The target is an actinomycete protein containing the ligand-binding domain of an MmyB-like transcription regulator, and the binder is a 91-residue miniprotein.

Target sequence: MRPSVLRIVEGLHDQPAYVRNNRMDIPAANPLARALLSEVFEQEPANTCRFVLLDPRATRLYPDWERVARDAVGVLRVEVAKNPYDRELSNLIGELSTRSDAFRTMWGAHDVHVFTEGTKRFHHPAVGEMELVHESLDLPGEQGLSITVYGADPGTPAADALKLLASWAASQNRDAAASQADTEH

Starting binder: MTYEEIFEDYYDGNYDSEKEFFEDFLEEYKERGGELRADFYVEFGDAMFDFFKDFEEDEEEKDWAEEKKESLEDYLLSDDFDDLFDEVMNR

Backbone model:
């Protein structure tokens, strides 16, 4: 991953931002994104699809879990069609297929409705409810990589929730950030 | 052979190894026109769920059933399975 991509993510101080690959791994994230997805980053490597489909906390973090899960499965279905012989992607499918009834059901439905809305609701373990808008930015020249950025309009409850998240992250960041950095490869 | 019959043989101890079980399963998958690894994983996952679902409610069988499921899952996700898949599918 080019250093300039990391500078973009690190430069977004007030918005949770992370890099995602075609398997939904998170190879890079800014401090606010690590705080927003603190439960996802407890596993190495951090992977949003694995968290959504296998971690029982996903139904709490995402009040709209069924839509989030269908979107994640839809992304994997598109990526498998593009890269039918990618072993790492296929191995993720194997893990999800053997461990998640929901994954098998959603995969068989062949629903590829991705990004029906530009907002996502969270029930954060420390901050509580927040509804954030998000954008996904493809990276020319970095095949399979995209940047996901979350945000909120100024003066809204979501903007206040992001400030609380930032404050919570700052109070946690010395030891927790060091521990999470040790799980990143 | 049906996937259920292959699972019954495995559960009954009629295979010497997970490799031999997966060899038979892959031959059946291939005979049905299967080609892609990702499609195999989903088809296998469905068959495994269908076979084991009733054992999870059986107090006498559930621990053994879970042990057998874990053994199959471990092999499926191993480098040895990667080699077996390529070997069988290129025959």
């Amino acid at each position: 991953m080019r250093p300039s991509v990391l500078r973009i993510v690190e430069g977004l101080h007030d918005q949770p931002a992370y890099v995602r690959n075609n398997r939904m791994d998170i190879p890079a994230a800014n401090p606010l994104a690590r705080a927003l997805l603190s439960e996802v980053f407890e596993q190495e490597p951090a992977n949003t699809c694995r968290f959504v489909l296998l971690d029982p906390r996903a139904t709490r973090l995402y009040p709209d879990w069924e839509r989030v899960a269908r979107d994640a499965v839809g992304v994997l279905r598109v990526e498998v069609a593009k890269n039918p012989y990618d072993r790492e992607l296929s191995n993720l499918i194997g893990e999800l297929s053997t461990r998640s009834d929901a994954f098998r059901t959603m995969w068989g439905a062949h629903d590829v409705h991705v990004f029906t809305e530009g907002t996502k609701r969270f029930h954060h373990p420390a901050v509580g409810e927040m509804e954030l808008v998000h954008e996904s930015l493809d990276l020319p020249g970095e095949q399979g990589l995209s940047i996901t950025v979350y945000g909120a309009d100024p003066g809204t409850p979501a903007a206040d929730a992001l400030k609380l998240l930032a404050s919570w992250a700052a109070s946690q960041n010395r030891d927790a950030a060091a521990s999470q950095a040790d799980t990143e490869h | 052979m049906t996937y259920e019959e292959i699972f019954e043989d495995y559960y009954d101890g009629n295979y010497d190894s997970e490799k031999e079980f997966f060899e038979d399963f892959l031959e059946e998958y291939k005979e049905r026109g299967g080609e892609l690894r990702a499609d195999f994983y989903v088809e296998f996952g469905d068959a495994m769920f269908d076979f084991f679902k009733d054992f999870e409610e059986d107090e006498e069988e559930k621990d053994w059933a879970e042990e057998k499921k874990e053994s199959l899952e471990d092999y499926l996700l191993s480098d040895d399975f990667d080699d077996l898949f390529d070997e069988v599918m290129n025959r």

The site is a mostly helical surface spanning the target's Arg77 to Trp107, where nonpolar Val80, Ile93 and Trp107 lie among polar residues and several arginines. All structures and binding outcomes here are computed estimates, and none has been measured. Each trial mutates the current lead, initially the starting binder, and is compared with it.

Q: The binder's Ala38 rests on the target's Val80 and Ile93, and its Asp82 lies against Arg87. What does A38D + D82L do?

A: Predicted affinity decreases. Both new residues keep the same neighbours, but Asp38 puts a charge against nonpolar side chains and Leu82 removes one beside an arginine. Either could be costly.

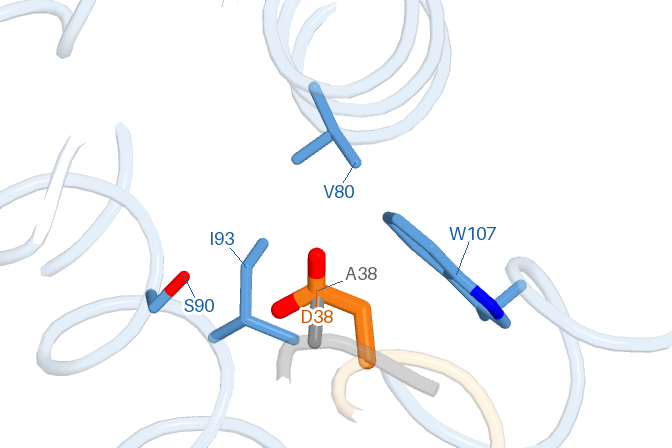
A38D near the target's Val80, Ser90, Ile93 and Trp107, with the old side chain gray, the new one orange and target residues blue. Dashes in these pictures mark polar contacts in a single prediction; a bond that most other predictions lack is treated as absent in the text.

Q: Val42 of the binder contacts the target's Trp107, while Asp46 forms a salt bridge with Arg104. What about V42R + D46Y?

A: The predicted loss is large, and no reliable bound structure emerges. Trading a salt bridge for extra bulk and positive charge near Arg104 is a plausible cause.

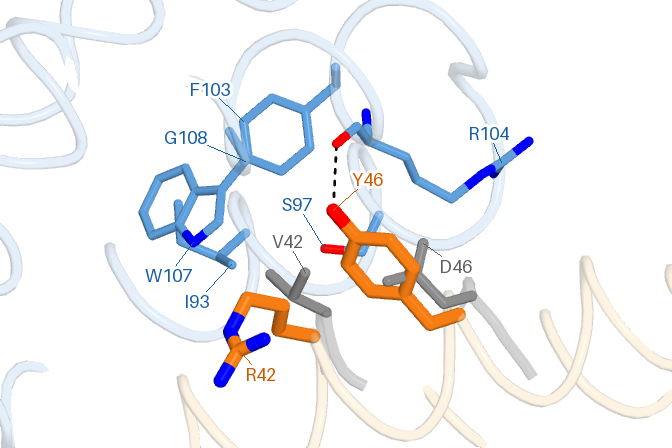
V42R + D46Y near the target's Ile93, Arg104 and Trp107.

Q: The binder's Arg37 touches Ser90 and sits near the target's like-charged Arg87. Its Glu73 hydrogen-bonds to Thr98 and pairs with Arg99. How does R37Y + E73Y fare?

A: It is a much poorer predicted binder. Its placement is too uncertain to show whether either ring fits.

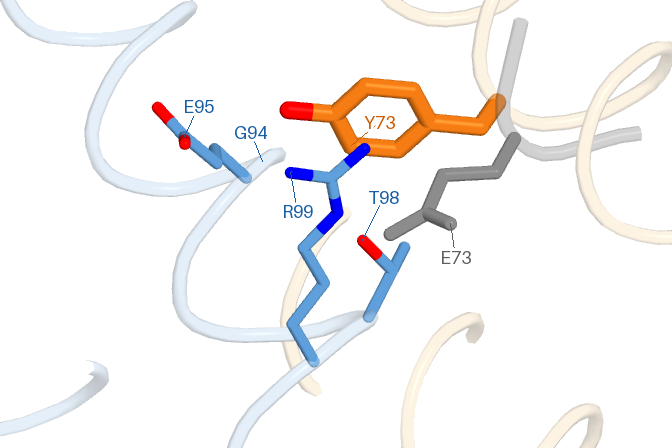
E73Y near the target's Thr98 and Arg99.

Q: R37P + F49I replaces that same arginine and the binder's Phe49, which lies on the target's Asp101 and Arg104. What follows?

A: A predicted loss. Pro37 touches the target's Tyr85 instead of Ser90, and Ile49 reaches only Arg104. Proline may disturb the binder's third helix, and isoleucine covers less surface than the ring.

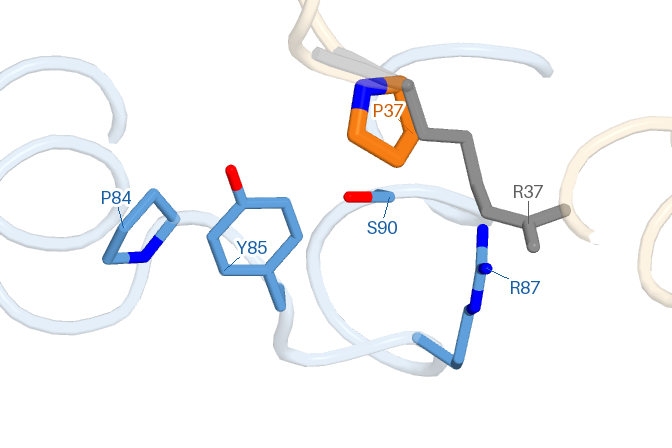
R37P near the target's Pro84, Tyr85, Arg87 and Ser90.

Q: The binder's Phe44 has no consistent target contact, unlike Phe49 on Asp101 and Arg104. What comes of F44Y + F49H?

A: Predicted affinity is essentially unchanged. Tyr44 grazes Thr98, and His49 stays on Arg104, perhaps because a flat ring can stand in for phenylalanine. The target's Arg87 swaps salt-bridge partners, from the binder's Asp86 to Asp79.

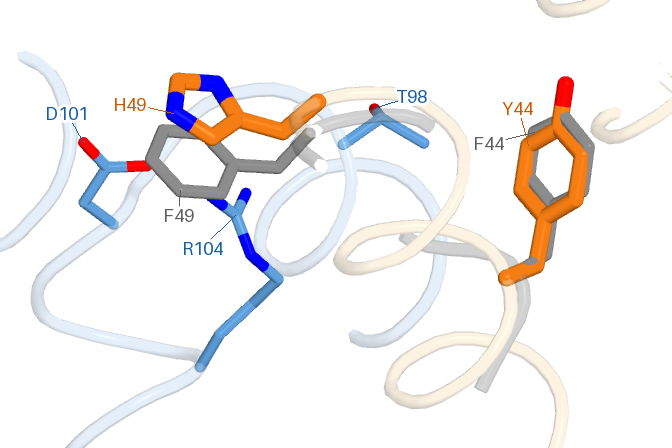
F44Y + F49H near the target's Thr98, Asp101 and Arg104.

Q: What about R37Y + E73D, changing the binder's arginine by Ser90 and its glutamate on Thr98 and Arg99?

A: This is expected to be a far weaker binder, with no dependable placement. Both trials containing Tyr37 end this way, which casts suspicion on it, though both also remove Glu73.

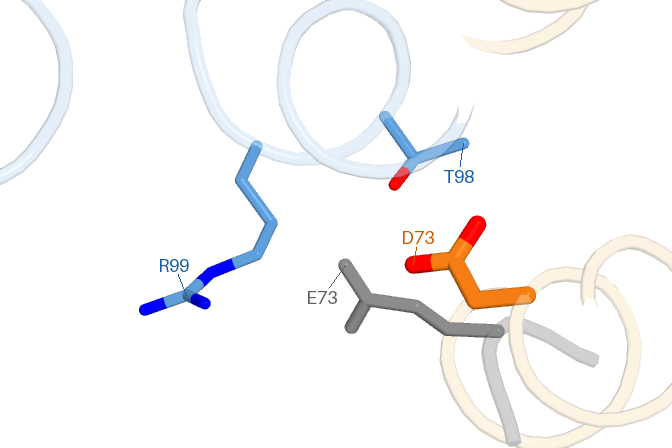
E73D near the target's Thr98 and Arg99.

Q: The binder's Leu77 sits on the target's Gly94, while Phe44 makes no lasting contact. What does F44E + L77M do?

A: Predicted affinity falls sharply, and the complex cannot be modelled with confidence. Phe44 may support the binder's own core, where glutamate would fit badly, but the methionine could also contribute.

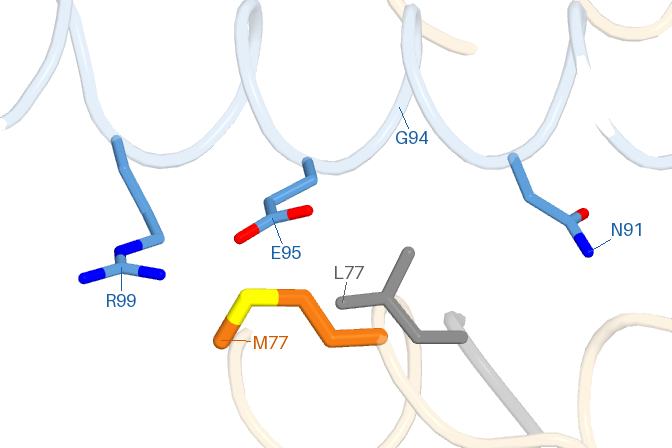
L77M near the target's Asn91, Gly94 and Glu95.

Q: Gly45 of the binder only brushes the target's Ser97 and Arg104, and Arg37 touches Ser90. How does R37L + G45Y compare?

A: It is a poorer predicted binder. Leu37 stays on Ser90, and Tyr45 contacts Ser97 and hydrogen-bonds to Thr98. However, the binder's Tyr41 leaves Ile93 and its Met48 leaves Thr98, suggesting that the ring wedges the helices apart.

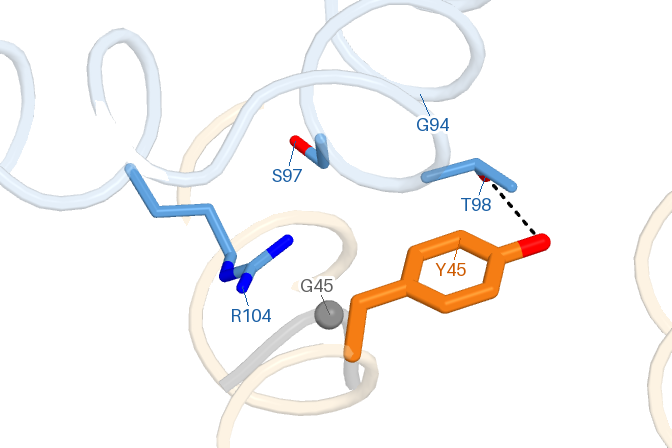
G45Y near the target's Ser97, Thr98 and Arg104.

Q: D46F + F49L alters two binder residues on the target's Arg104: the salt-bridging Asp46 and Phe49, which also touches Asp101. What happens?

A: Predicted affinity decreases. Both replacements lie against Arg104, but the salt bridge and the Asp101 contact disappear. Nonpolar contact alone seems not to compensate.

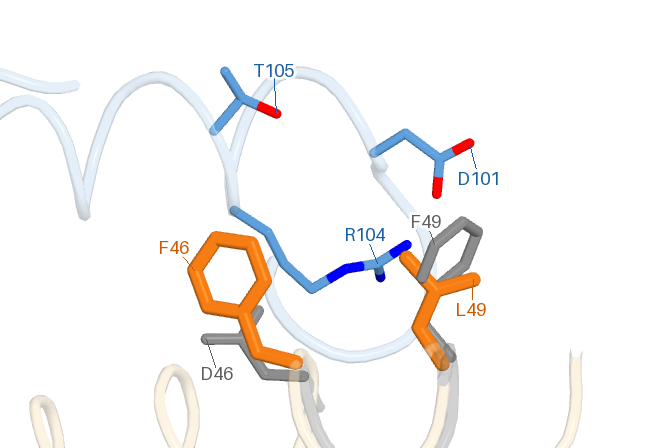
D46F + F49L near the target's Asp101 and Arg104.

Q: The binder's Tyr41 spans the target's Ser90, Ile93 and Gly94, and Leu77 also meets Gly94. What does Y41L + L77V bring?

A: It brings a predicted loss. Leu41 keeps those neighbours and adds a backbone hydrogen bond to Ser97, while Val77 shifts to Arg87 and Asn91. Smaller side chains may cover Gly94 less well, though the contacts offer no clear explanation.

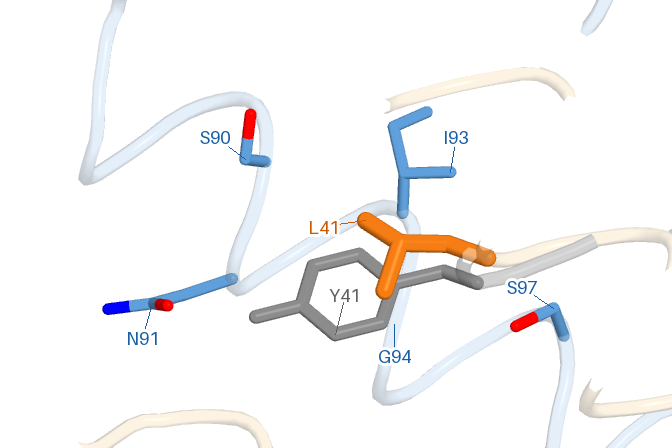
Y41L near the target's Ser90, Ile93, Gly94 and Ser97.

Q: The binder's Asp46 and Glu73 form salt bridges with Arg104 and Arg99 respectively, and Glu73 also bonds to Thr98. What about D46N + E73I?

A: Predicted affinity increases, and this becomes the current lead. Asn46 hydrogen-bonds to Arg104, Ile73 rests on Thr98, and the binder's Phe49 moves from Asp101 to Thr98. Nonpolar cover for the threonine's methyl group may outweigh two exposed salt bridges, though neither mutation is tested alone.

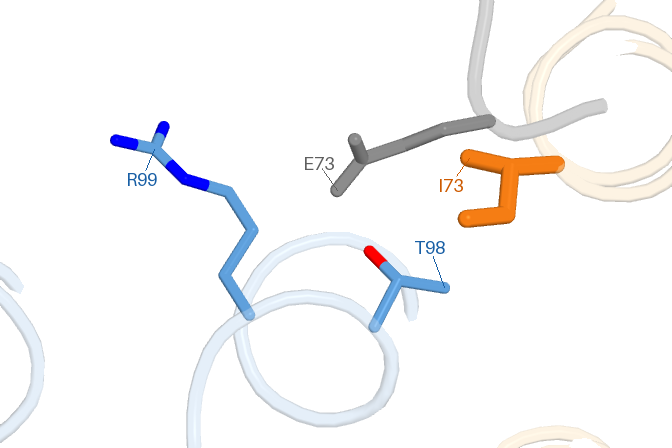
E73I near the target's Thr98 and Arg99.

Q: The binder's Gly45 skims Ser97 and Arg104, and its Trp64 has no stable target contact. How does G45A + W64Y fare?

A: It gives a predicted gain, and both mutations join the current lead. Ala45 settles on Ser97, while Tyr64 stays off the interface. A methyl group may fill a small gap and steady the helix, but Tyr64 could help indirectly.

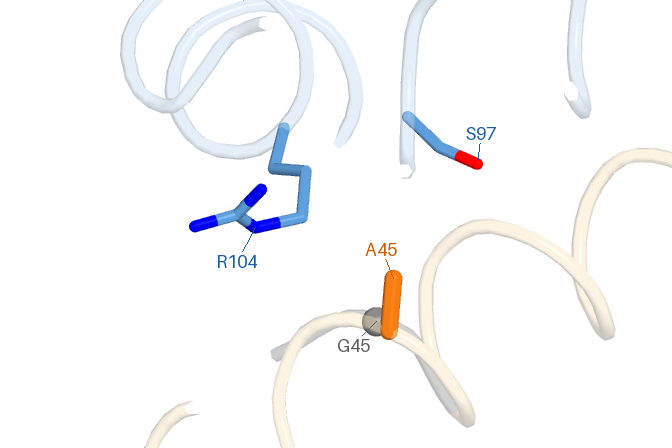
G45A near the target's Ser97 and Arg104.

Q: Ala45 now touches the target's Ser97, and the binder's Leu76 grazes Thr98. What does A45Q + L76N do?

A: The result is expected to be a much weaker binder. Gln45 adds a hydrogen bond to Thr98, but Asn76 has no steady contact and Tyr41 again loses Ile93. Crowding at position 45 and poorer packing within the binder are both plausible.

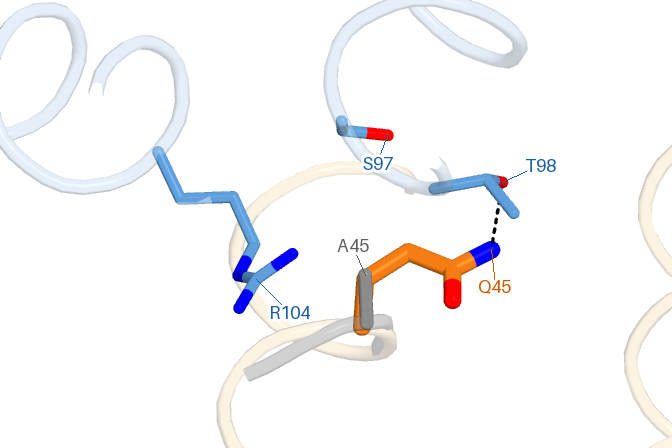
A45Q near the target's Ser97, Thr98 and Arg104.

Q: In the current lead, Tyr75 makes no regular target contact, and Asp82 only brushes the target's Arg87 and Asn91. What comes of Y75F + D82S?

A: This is a better predicted binder and becomes the current lead. Ser82 hydrogen-bonds to Arg87, where a short polar side chain may fit more neatly. Phe75 remains off the interface, and its share is unknown.

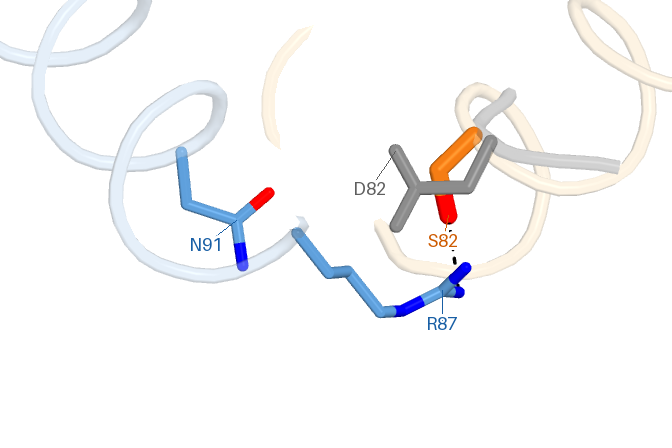
D82S near the target's Arg87 and Asn91.

Q: With the binder's Ala45 on Ser97 and its Leu77 on Gly94, what about A45L + L77Y?

A: Predicted affinity drops steeply. Leu45 reaches Thr98, and Tyr77 hydrogen-bonds to Thr98 and the Gly94 backbone. Yet Tyr41 loses Ile93, and the binder's Arg37 loses the hydrogen bonds it now makes to the Arg87 backbone and Asn91. The added bulk probably displaces the binder.

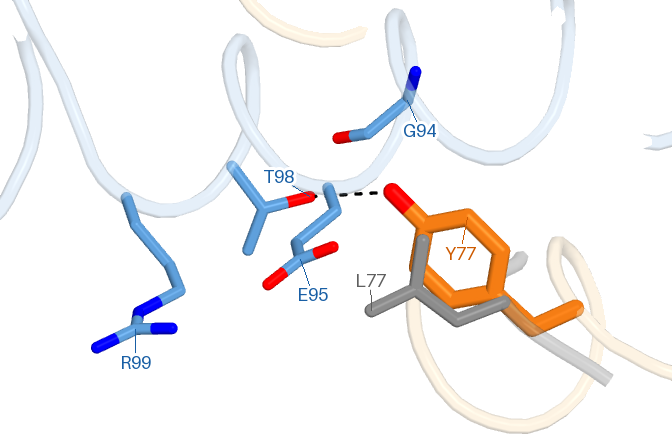
L77Y near the target's Gly94, Glu95 and Thr98.

Q: The binder's Phe49 bridges Thr98 and Arg104, while its Asp86 lightly touches Arg87. How does F49I + D86N compare?

A: It is expected to be a weaker binder. Asn86 has no consistent contact, Ile49 keeps only Arg104, and Ile73 also leaves Thr98, although Ala45 now touches it. Reduced cover of that threonine may explain the decline.

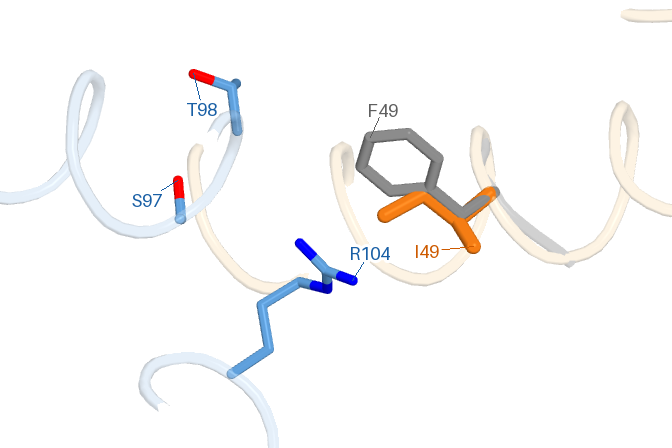
F49I near the target's Ser97, Thr98 and Arg104.

Q: The binder's Arg37 hydrogen-bonds to the Arg87 backbone and Asn91, and its Asn46 to Arg104. What does R37L + N46E do?

A: Predicted affinity stays about level, so the current lead is kept. Leu37 lies on Arg87 and Ser90, Glu46 finds no steady partner, and the binder's Asp83 loses its salt bridge to Arg87. New contacts, including a Tyr41 hydrogen bond to Asn91, may offset those losses.

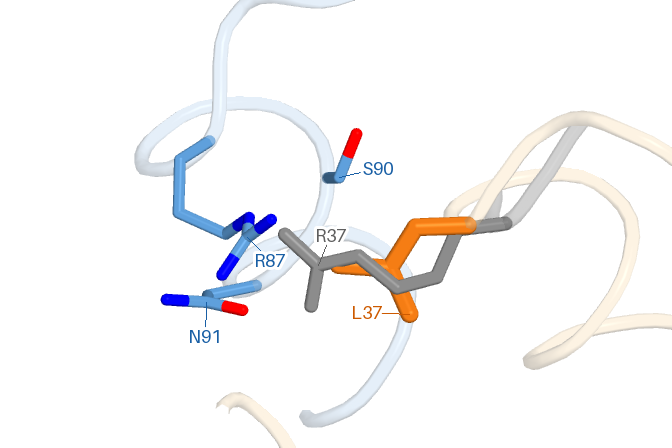
R37L near the target's Arg87, Ser90 and Asn91.

The best design overall carries G45A + D46N + W64Y + E73I + Y75F + D82S. It is expected to be a far stronger binder than the start, and its interface is modelled with confidence.

Final binder: MTYEEIFEDYYDGNYDSEKEFFEDFLEEYKERGGELRADFYVEFANAMFDFFKDFEEDEEEKDYAEEKKESLIDFLLSDDFSDLFDEVMNR

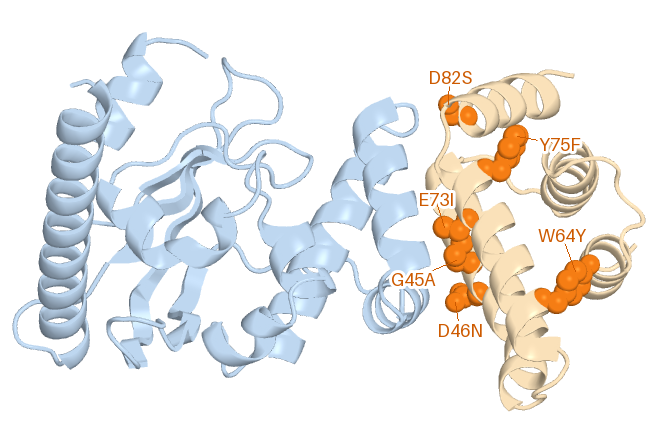
The whole final complex, with the target pale blue, the binder pale orange and side chains that differ from the start as orange spheres.

The predictions favor a close fit of the binder's third helix, with Ala38 on the target's Val80 and Ile93, Tyr41 across Ser90, Ile93 and Gly94, and Val42 against Arg104 and Trp107. They favor a small residue at binder position 45, since every design with something larger than alanine there loses the Tyr41 contact with Ile93. Nonpolar Phe49 and Ile73 suit the target's Thr98, and Leu77 suits Gly94.

At the edges, the predictions favor polar partners for the target's arginines: Asn46 for Arg104, and Ser82 and Asp83 for Arg87. The binder's Arg37 supplies hydrogen bonds nearby, though leucine appears tolerable there.

Because mutations come in pairs, individual preferences remain inferences. With that caution, the predictions argue against charge at binder positions 38, 42 and 44, tyrosine or proline at 37, aromatic rings at 46, aliphatic replacements at 49, and extra hydrogen bonds gained through bulk that disrupts existing contacts.